# Designing a minibinder against a GatB/YqeY domain

Exposed hydrophobic side chains surrounded by charges pose a chemical problem: a partner has to cover the nonpolar surface without stranding the polar groups around it. This site, on a bacterial GatB/YqeY domain-containing protein, was such a mixture, with aromatic rings and leucines set among lysines, arginines and glutamates. Every structure and every change in binding described here came from computation, and none from measurement.

The target sequence: MSLRETIANDFKAAFKERKLLEKGVLSLLQAEIKNREIEIGKREEGLNDEEVVLLVQRAIKQRKDSMQQYADAGRAELAEAEESEISVLDKYLPEQLSEEVIEKEVRKVIEKFGAGAGDFGKVMGAAMSALKGKTDGDTVRKIVQKLLA

The starting minibinder, 94 residues long: DRRVERILRELLRAIQGKSPDNIDDFLWFYFALEAVERNYRRQIAQFRQRRRRSGSGSGSRSDREYRRLVRTLAELQEIVRELEDRLYEALQRQ

Backbone model:
Amino acid sequence: MSLRETIANDFKAAFKERKLLEKGVLSLLQAEIKNREIEIGKREEGLNDEEVVLLVQRAIKQRKDSMQQYADAGRAELAEAEESEISVLDKYLPEQLSEEVIEKEVRKVIEKFGAGAGDFGKVMGAAMSALKGKTDGDTVRKIVQKLLA
Amino acid sequence: DRRVERILRELLRAIQGKSPDNIDDFLWFYFALEAVERNYRRQIAQFRQRRRRSGSGSGSRSDREYRRLVRTLAELQEIVRELEDRLYEALQRQ
């Protein structure tokens, strides 16, 4: 079962069970999936799992940004609401690869390019492409920084 | 404003009492409307916050805009609830 199908099924379950938090978050996520499918010409085949994960990551980032703004404004209740929505979305991210596995993949990229300290952007781009959908970009960035130091 | 309210009433009439033949079309319409409703709720919350900070003294134009947003949200919520009822009925048959 694809991630897209899992999200659709989870929405229907949340809807039937009147789980308002999950229903609202998954409704917005499905709208974003459909918009992306139209944008890149995949209406019939739908997004693959890696493409869906990118949208989930974007949705989480948007909510983290809002959460920070609410916290800075002293609106803890609103920040907590954003955090609750992030928790729903976290479910759809793949289990993070161990740091050891991520490091191994980044070393492969560095070796492939013969990369040194001045090649951070190149290595970062290639590593994100190779690990797309399997870990977050901040973890990859930290490992790339460590290995190119 | 008056155009938005008319469109919303026409949408409500179009969906009342109808069983969806194609639940996917209703789902996409529902997703779009719920996103609009969420945006209206956010805007209203921002207006309420500004009014608390300012105390009394908001201009009459700001009050009219606020009341307009609240009225439009109420109409959106009615449509969303009707869509939810139709979708709930359709999903129970599956």
């Amino acid at each position: 079962m694809s991630l897209r199908e899992t999200i659709a099924n989870d929405f229907k379950a949340a809807f039937k069970e009147r789980k308002l938090l999950e229903k609202g978050v998954l409704s917005l996520l499905q709208a974003e999936i459909k918009n992306r499918e139209i944008e890149i010409g995949k209406r019939e085949e739908g997004l693959n799992d890696e493409e869906v994960v990118l949208l989930v990551q974007r949705a989480i980032k948007q909510r983290k940004d809002s959460m920070q703004q609410y916290a800075d404004a002293g609106r803890a209740e609103l920040a907590e609401a954003e955090e609750s929505e992030i928790s729903v979305l976290d479910k759809y991210l793949p289990e993070q690869l161990s740091e050891e596995v991520i490091e191994k993949e980044v070393r492969k990229v560095i070796e492939k390019f013969g990369a040194g300290a001045g090649d951070f952007g190149k290595v970062m781009g290639a590593a994100m492409s190779a690990l797309k959908g399997k870990t977050d970009g901040d973890t990859v960035r930290k490992i790339v920084q460590k290995l190119l130091a | 404003d008056r155009r938005v309210e008319r469109i919303l009433r026409e949408l409500l009439r179009a969906i009342q009492g109808k069983s969806p033949d194609n639940i996917d079309d209703f789902l996409w319409f529902y997703f779009a409307l719920e996103a609009v409703e969420r945006n209206y709720r956010r805007q209203i919350a921002q207006f309420r916050q500004r009014r608390r900070r300012s105390g009394s003294g908001s201009g009459s134009r700001s009050d009219r805009e606020y009341r307009r947003l609240v009225r439009t949200l109420a109409e959106l919520q009615e449509i969303v609830r009707e869509l939810e009822d139709r979708l709930y009925e359709a999903l129970q048959r599956q």

The binder met the target with its second and third helices. On helix 2, L27, Y30 and F31 lay against target F11, and R38 paired with target E85. On helix 3, E84, L87, Y88 and L91 gathered around target F15. Each candidate was made from the best design so far, called the reference, and compared with it. All substitutions were in the binder.

## 1. Y30→D/E34→T/A35→F

This candidate ranked far worse, and the starting design remained the reference. Binder Y30 had covered target F11, E34 had hydrogen-bonded to target S27, and A35 had just grazed target L28. No reliable pose emerged for the candidate. A carboxylate in place of a ring beside F11 was a plausible cause, though the shortened residue 34 or the much larger residue 35 could also have contributed.

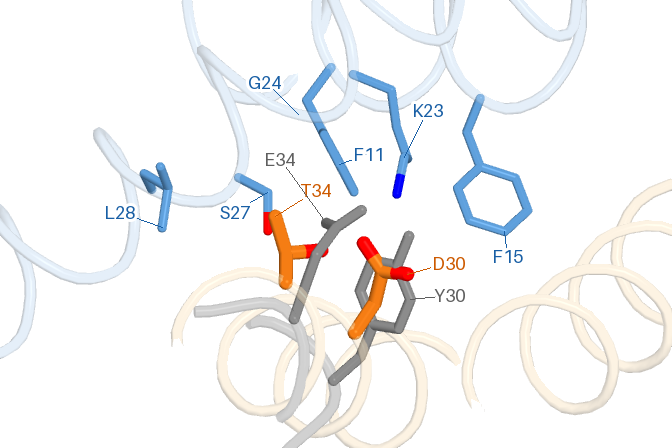
Y30→D and E34→T near target F11, K23 and S27, with old side chains in gray, new ones in orange and target residues in blue. Each close-up shows one of several predicted models, with close polar atoms joined by dashes; the text goes by what most predictions agree on, which may be fewer bonds.

## 2. E84→L/L91→F

These helix 3 substitutions were predicted to weaken binding severely and were dropped. Binder E84 had rested on target F15 while forming a salt bridge with target K23, and L91 had touched target K12, F15 and K16. The candidate could not be placed with confidence. Leucine cannot pair with a lysine, which suggested one cost, but the phenylalanine's share remained unknown.

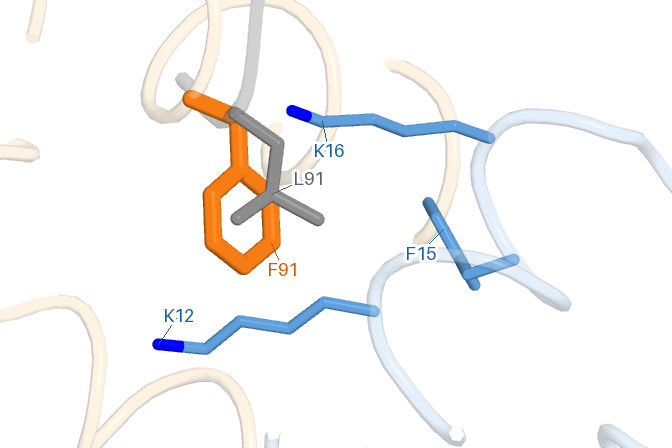
L91→F beside target K12, F15 and K16, with the candidate laid onto the earlier design's pose.

## 3. R38→K/Q49→I/L69→Q

Together these were predicted to strengthen binding, and all three entered the reference. Binder Q49 had only brushed target R75, whereas isoleucine packed against target Y70 and A73, a likely source of the gain. K38 behaved like the arginine, lying on target L28 and pairing with E85 near the like-charged R63. Binder residue 69 stayed clear of the target, and E34 traded its hydrogen bond to target S27 for simple packing.

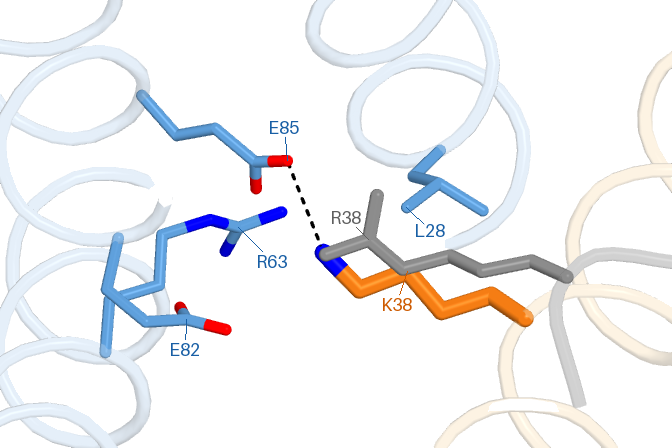
R38→K among target L28, R63, E82 and E85.

## 4. Y30→Q/Q94→F

The pair ranked far worse and was discarded. In the reference, binder Y30 both packed on target F11 and hydrogen-bonded to target K23, while the terminal Q94 made no lasting contact. The candidate had no convincing pose. Since only position 30 had been engaged, suspicion fell on exchanging its broad ring for a polar amide.

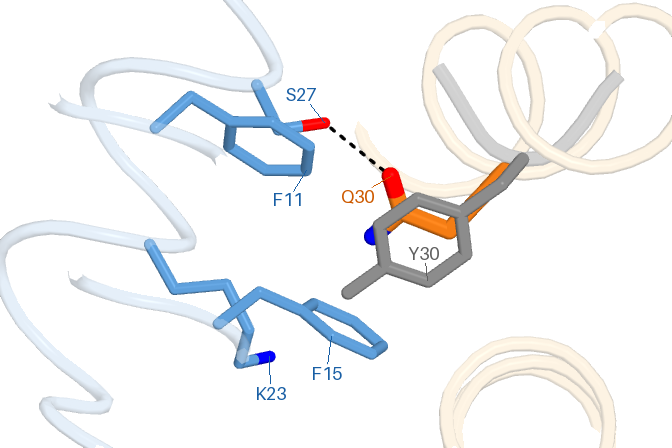
Y30→Q near target F11, F15, K23 and S27.

## 5. R42→H/Q46→M/Y88→D

This set was predicted to boost binding and became the reference. Binder R42 had scarcely reached target Y70, but histidine both packed against it and made a hydrogen bond. M46 came lightly up to target Q69 and Y70. D88 gave up the tyrosine's hydrogen bond to the target F15 backbone, kept contact with that residue, and replaced packing on target R18 with a salt bridge.

Elsewhere, binder K38 gained a pairing with target E82, and L91 lost touch with target K16. Better polar matching may have driven the gain, though no substitution was tested alone.

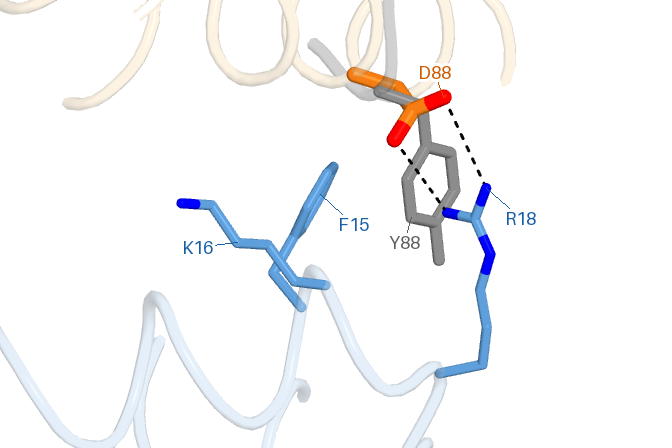
Y88→D beside target F15, K16 and R18.

## 6. F31→L/E84→Q/L91→M

Binding was predicted to diminish sharply, so the reference stood. Binder F31 had spanned target F11, S27, Q30 and A31, a surface that leucine probably could not cover. Glutamine at 84 removed the charge that paired with target K23, and methionine replaced a leucine resting on target F15. Without a trustworthy pose, these effects could not be separated.

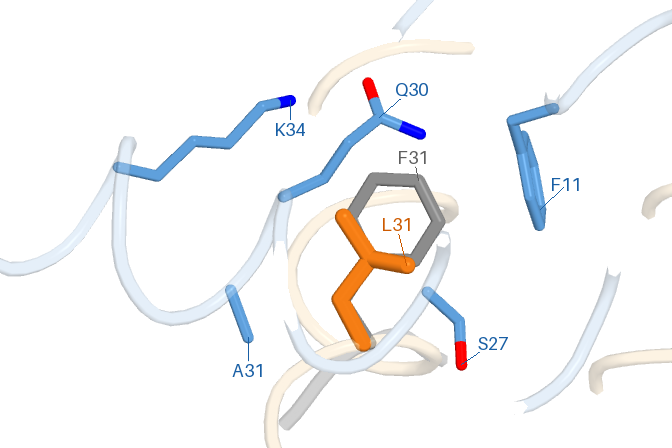
F31→L against target F11, S27, Q30, A31 and K34.

## 7. L27→V/F31→Y/A45→V

The candidate ranked far below the reference and was set aside. Binder Y31 kept the phenylalanine's contacts and added a hydrogen bond to target Q30, while V45 reached target L78 as well as Y70. The shorter V27, however, no longer touched target F11. That loss, or the cost of accommodating a hydroxyl or a branched side chain, may have outweighed the additions.

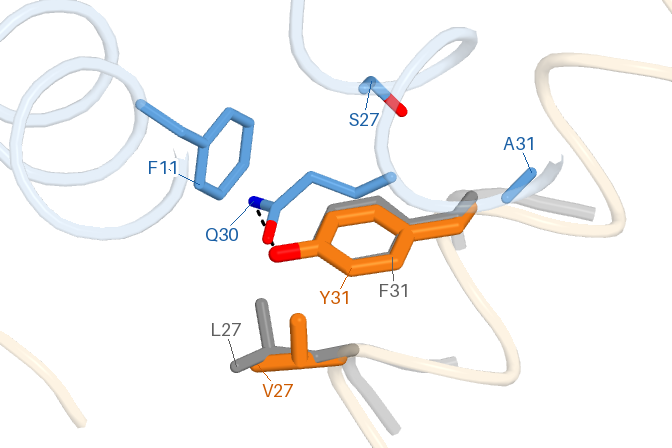
F31→Y and L27→V near target F11, S27, Q30 and A31.

## 8. E10→R/K18→E/R53→A

Predicted binding was essentially unchanged, and the reference was kept. Binder positions 10, on helix 1, and 18, in a loop, made no steady contact before or after their charges were reversed. Alanine at 53 lost only a faint touch on target D72 and A73. These side chains seemed to contribute little to the interface.

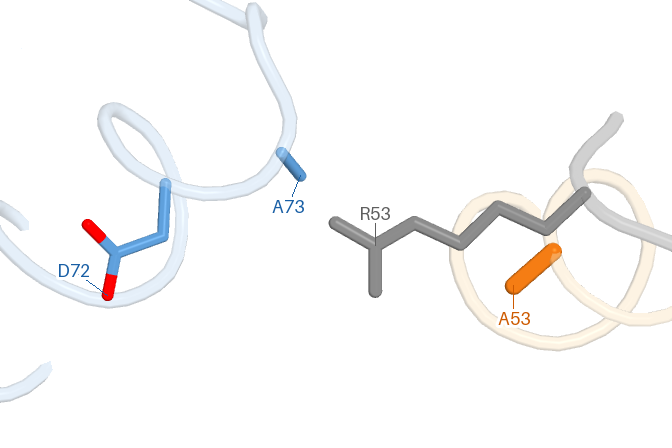
R53→A near target D72 and A73.

## 9. K38→R/E84→D/L91→S

These substitutions were predicted to weaken binding greatly and were not retained. Arginine reproduced the contacts of binder K38. D84 still paired with target K23 but left target F15, and S91 lost F15 too. Binder D88 and H42 also stopped packing on target F15 and Y70, respectively, although Y30 hydrogen-bonded to target K23. With the salt bridges intact, uncovering F15 was the likeliest explanation.

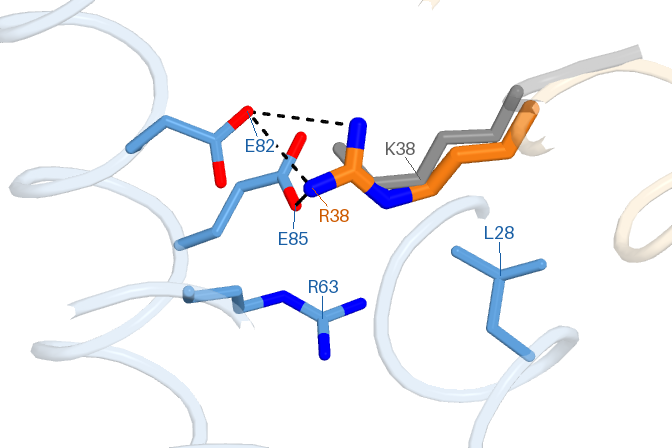
K38→R among target L28, R63, E82 and E85.

## 10. E34→Q/H42→R/L91→I

This candidate ranked about level with the reference and did not replace it. Binder Q34 added a hydrogen bond to its packing on target S27, and I91 touched target K16 as well as F15. Arginine at 42 abandoned target Y70 for hydrogen bonds to target S66 and Q69. Either gains and losses balanced, or each change mattered little.

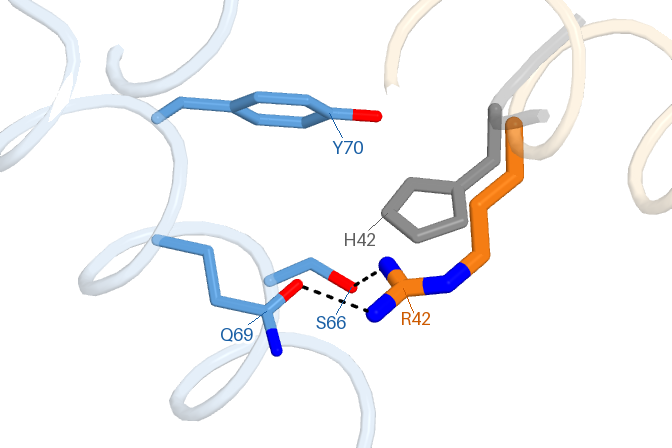
H42→R beside target S66, Q69 and Y70.

## 11. A45→W/M46→F

Enlarging these neighbors was predicted to diminish binding heavily, and neither was kept. Binder A45 had sat against target Y70; tryptophan also reached target R75 and L78, while F46 packed on target Q69. Yet binder I49 lost target A73 and R75, and the distant D88 lost its packing on target F15. The rings may have propped the binder away from its earlier seat.

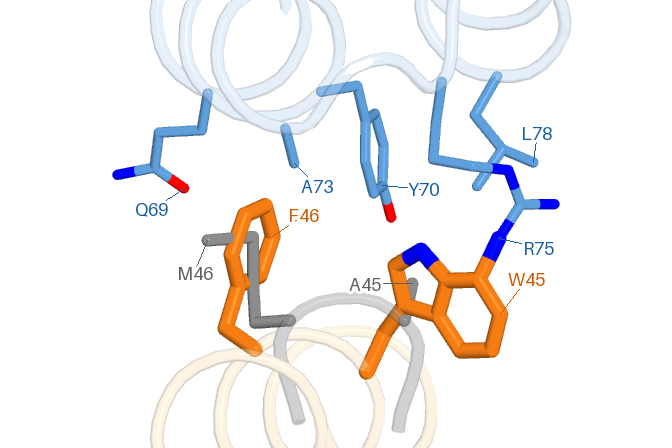
A45→W and M46→F near target Q69, Y70, A73, R75 and L78.

## 12. Y30→E/E34→L/H42→V

The result ranked far worse, leaving the reference in place. The original binder residues had contacted target F11, S27 and Y70, respectively, and no dependable pose formed without them. Glutamate put a charge beside F11, as aspartate had in the first candidate, and valine could not supply histidine's hydrogen bond to Y70. Both were plausible costs, and the leucine's role was unresolved.

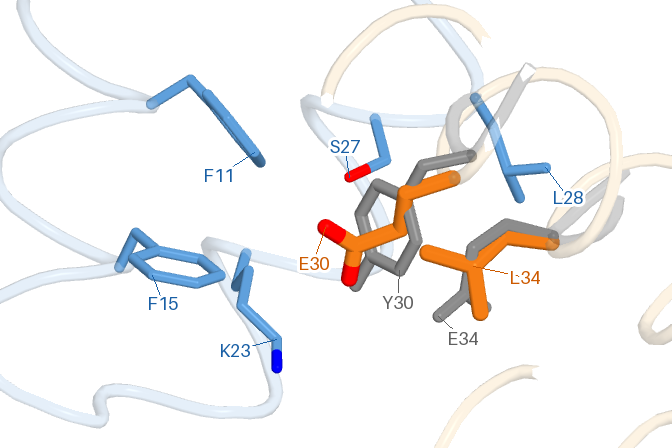
Y30→E and E34→L near target F11, K23, S27 and L28.

## 13. Y30→L/R53→A/D88→E

Here predicted binding held steady, and the reference stayed. Binder E88 preserved aspartate's contacts with target F15 and R18, and A53 again gave up very little. L30 lost steady contact with target F11, but binder L87 now reached that ring, and E34 gained a salt bridge to target K23 and a hydrogen bond to S27. The tyrosine was therefore replaceable, perhaps because leucine kept the region nonpolar while other residues compensated.

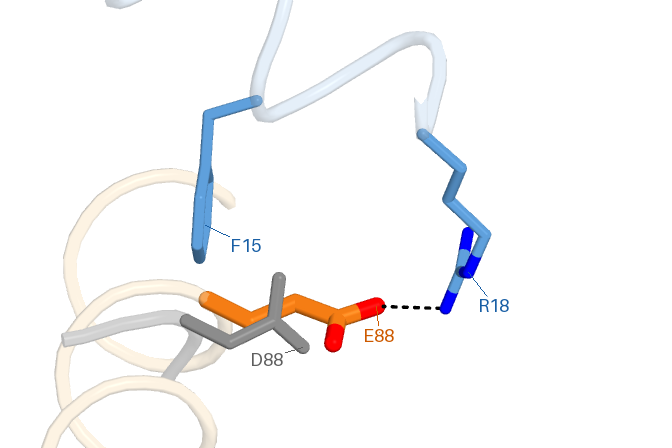
D88→E beside target F15 and R18.

## 14. Y30→R/K38→Q/H42→E

A steep weakening of binding was predicted, and the candidate was rejected. Its pose was too uncertain to read. Binder R30 brought a positive charge near target F11 and K23, Q38 could not keep lysine's salt bridges to target E82 and E85, and E42 replaced the ring that had met target Y70. Any of these could have been responsible.

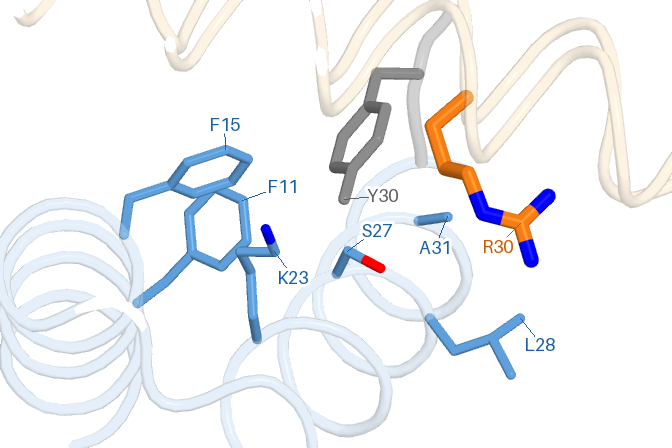
Y30→R near target F11, F15, K23 and S27.

## 15. F31→L/E34→L/D88→P

This combination ranked much worse and went no further. Again no credible pose was found. Leucine shrank the broad contact of binder F31 around target F11 and replaced E34 beside target S27. Proline at 88 removed the charge facing target R18 and, lacking a backbone NH, may also have distorted helix 3.

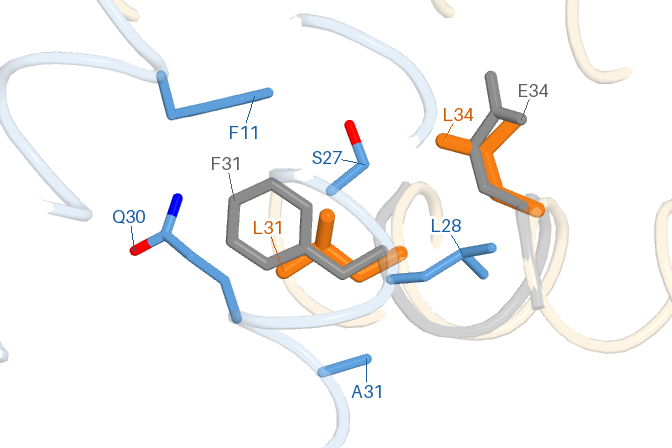
F31→L and E34→L near target F11, S27, L28, Q30 and A31.

## 16. Y30→F/H42→N/R53→Y

The candidate ranked worse, so none of these was adopted. Binder F30 still packed on target F11, and Y53 gained packing and a backbone hydrogen bond at target A73. N42, however, only skimmed target Y70 and E82. Losing histidine's hold on Y70, without the alternative hydrogen bonds arginine had found, was a reasonable but unproven explanation.

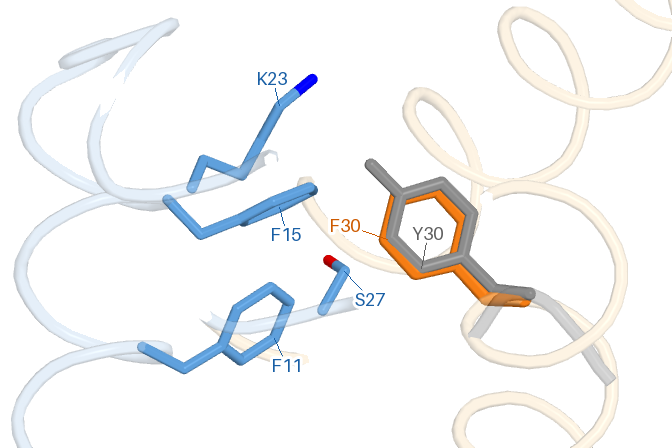
Y30→F near target F11, F15, K23 and S27.

## 17. R53→L/L87→F

These two were predicted to diminish binding and were left behind. Binder L53 lost a marginal contact, as alanine had without apparent cost. F87 packed on target F15 just as leucine had, while binder W28 gained target I38 and L91 regained target K16. The contacts did not explain the decline.

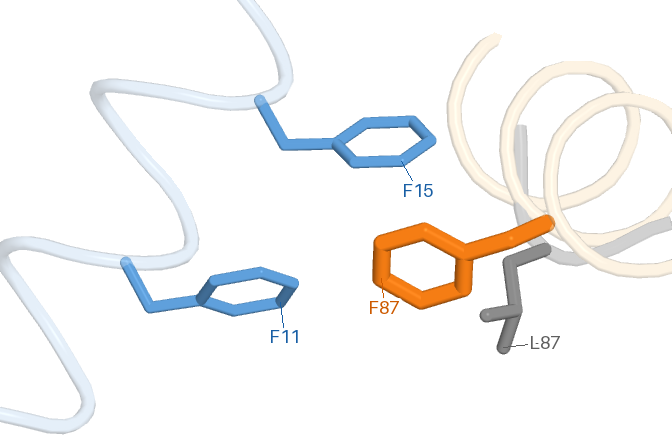
L87→F beside target F11 and F15.

## 18. E34→M/L91→Y

This pair was predicted to strengthen binding and became the reference. Binder M34 packed on target S27, as glutamate had, but without a charge. Where L91 had touched only target F15, tyrosine also lay against target K12 and K16. Its ring could plausibly cover the lysines' hydrocarbon stems while its hydroxyl tolerated their polar surroundings, though the credit could not be divided between the substitutions.

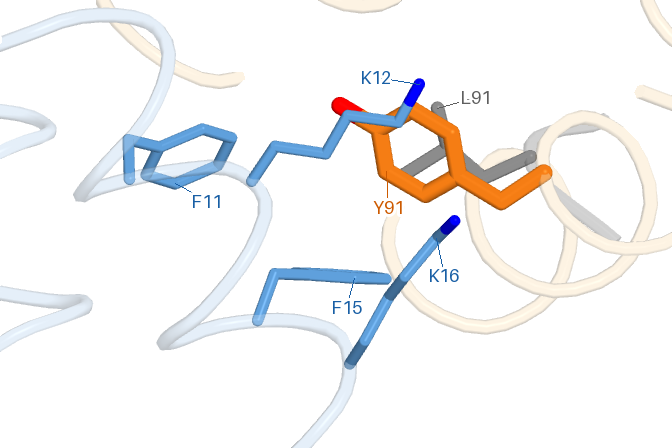
L91→Y against target F11, K12, F15 and K16.

## The resulting design

Candidate 18 was the best overall, ranking far better than the start with a confidently predicted interface. It carried E34→M/R38→K/R42→H/Q46→M/Q49→I/L69→Q/Y88→D/L91→Y.

Its sequence: DRRVERILRELLRAIQGKSPDNIDDFLWFYFALMAVEKNYRHQIAMFRIRRRRSGSGSGSRSDREYRRQVRTLAELQEIVRELEDRLDEAYQRQ

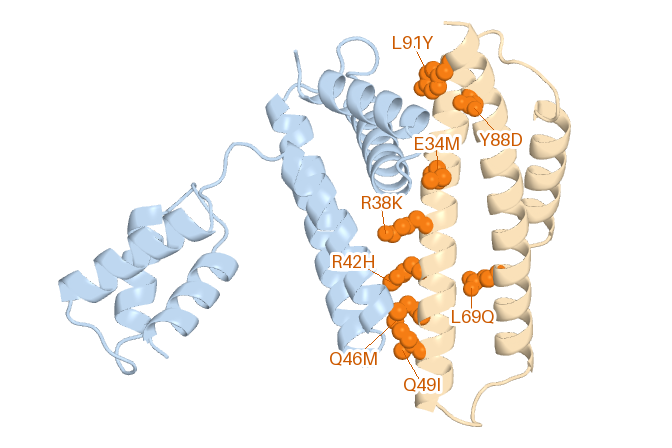
The whole final complex, with the target in pale blue, the binder in pale orange and side chains that differ from the start as orange spheres.

## What the predictions favored

Above all, the predictions favored covering target F11 and F15. Around F11, that meant binder L27, phenylalanine at 31 and a largely nonpolar residue at 30, with methionine beside target S27 at 34. Around F15, it meant L87, a substantial side chain at 91, tyrosine in the best design, and E84, which also paired with target K23. An acid of either length at 88 suited target R18.

Farther along helix 2, they favored a positive charge at binder 38 for target E82 and E85. Target Y70 was best served by histidine at 42, a small residue at 45 and isoleucine at 49, although arginine at 42 was tolerated in one combination.

They disfavored candidates with charged or amide side chains at binder 30, smaller residues at 27 or 31, loss of E84, serine at 91, proline at 88, or bulky rings at 45 and 46. Because substitutions always came in groups, these preferences remained inferences. Added contacts alone were a poor guide: several candidates gained them, lost their hold elsewhere, and ranked worse.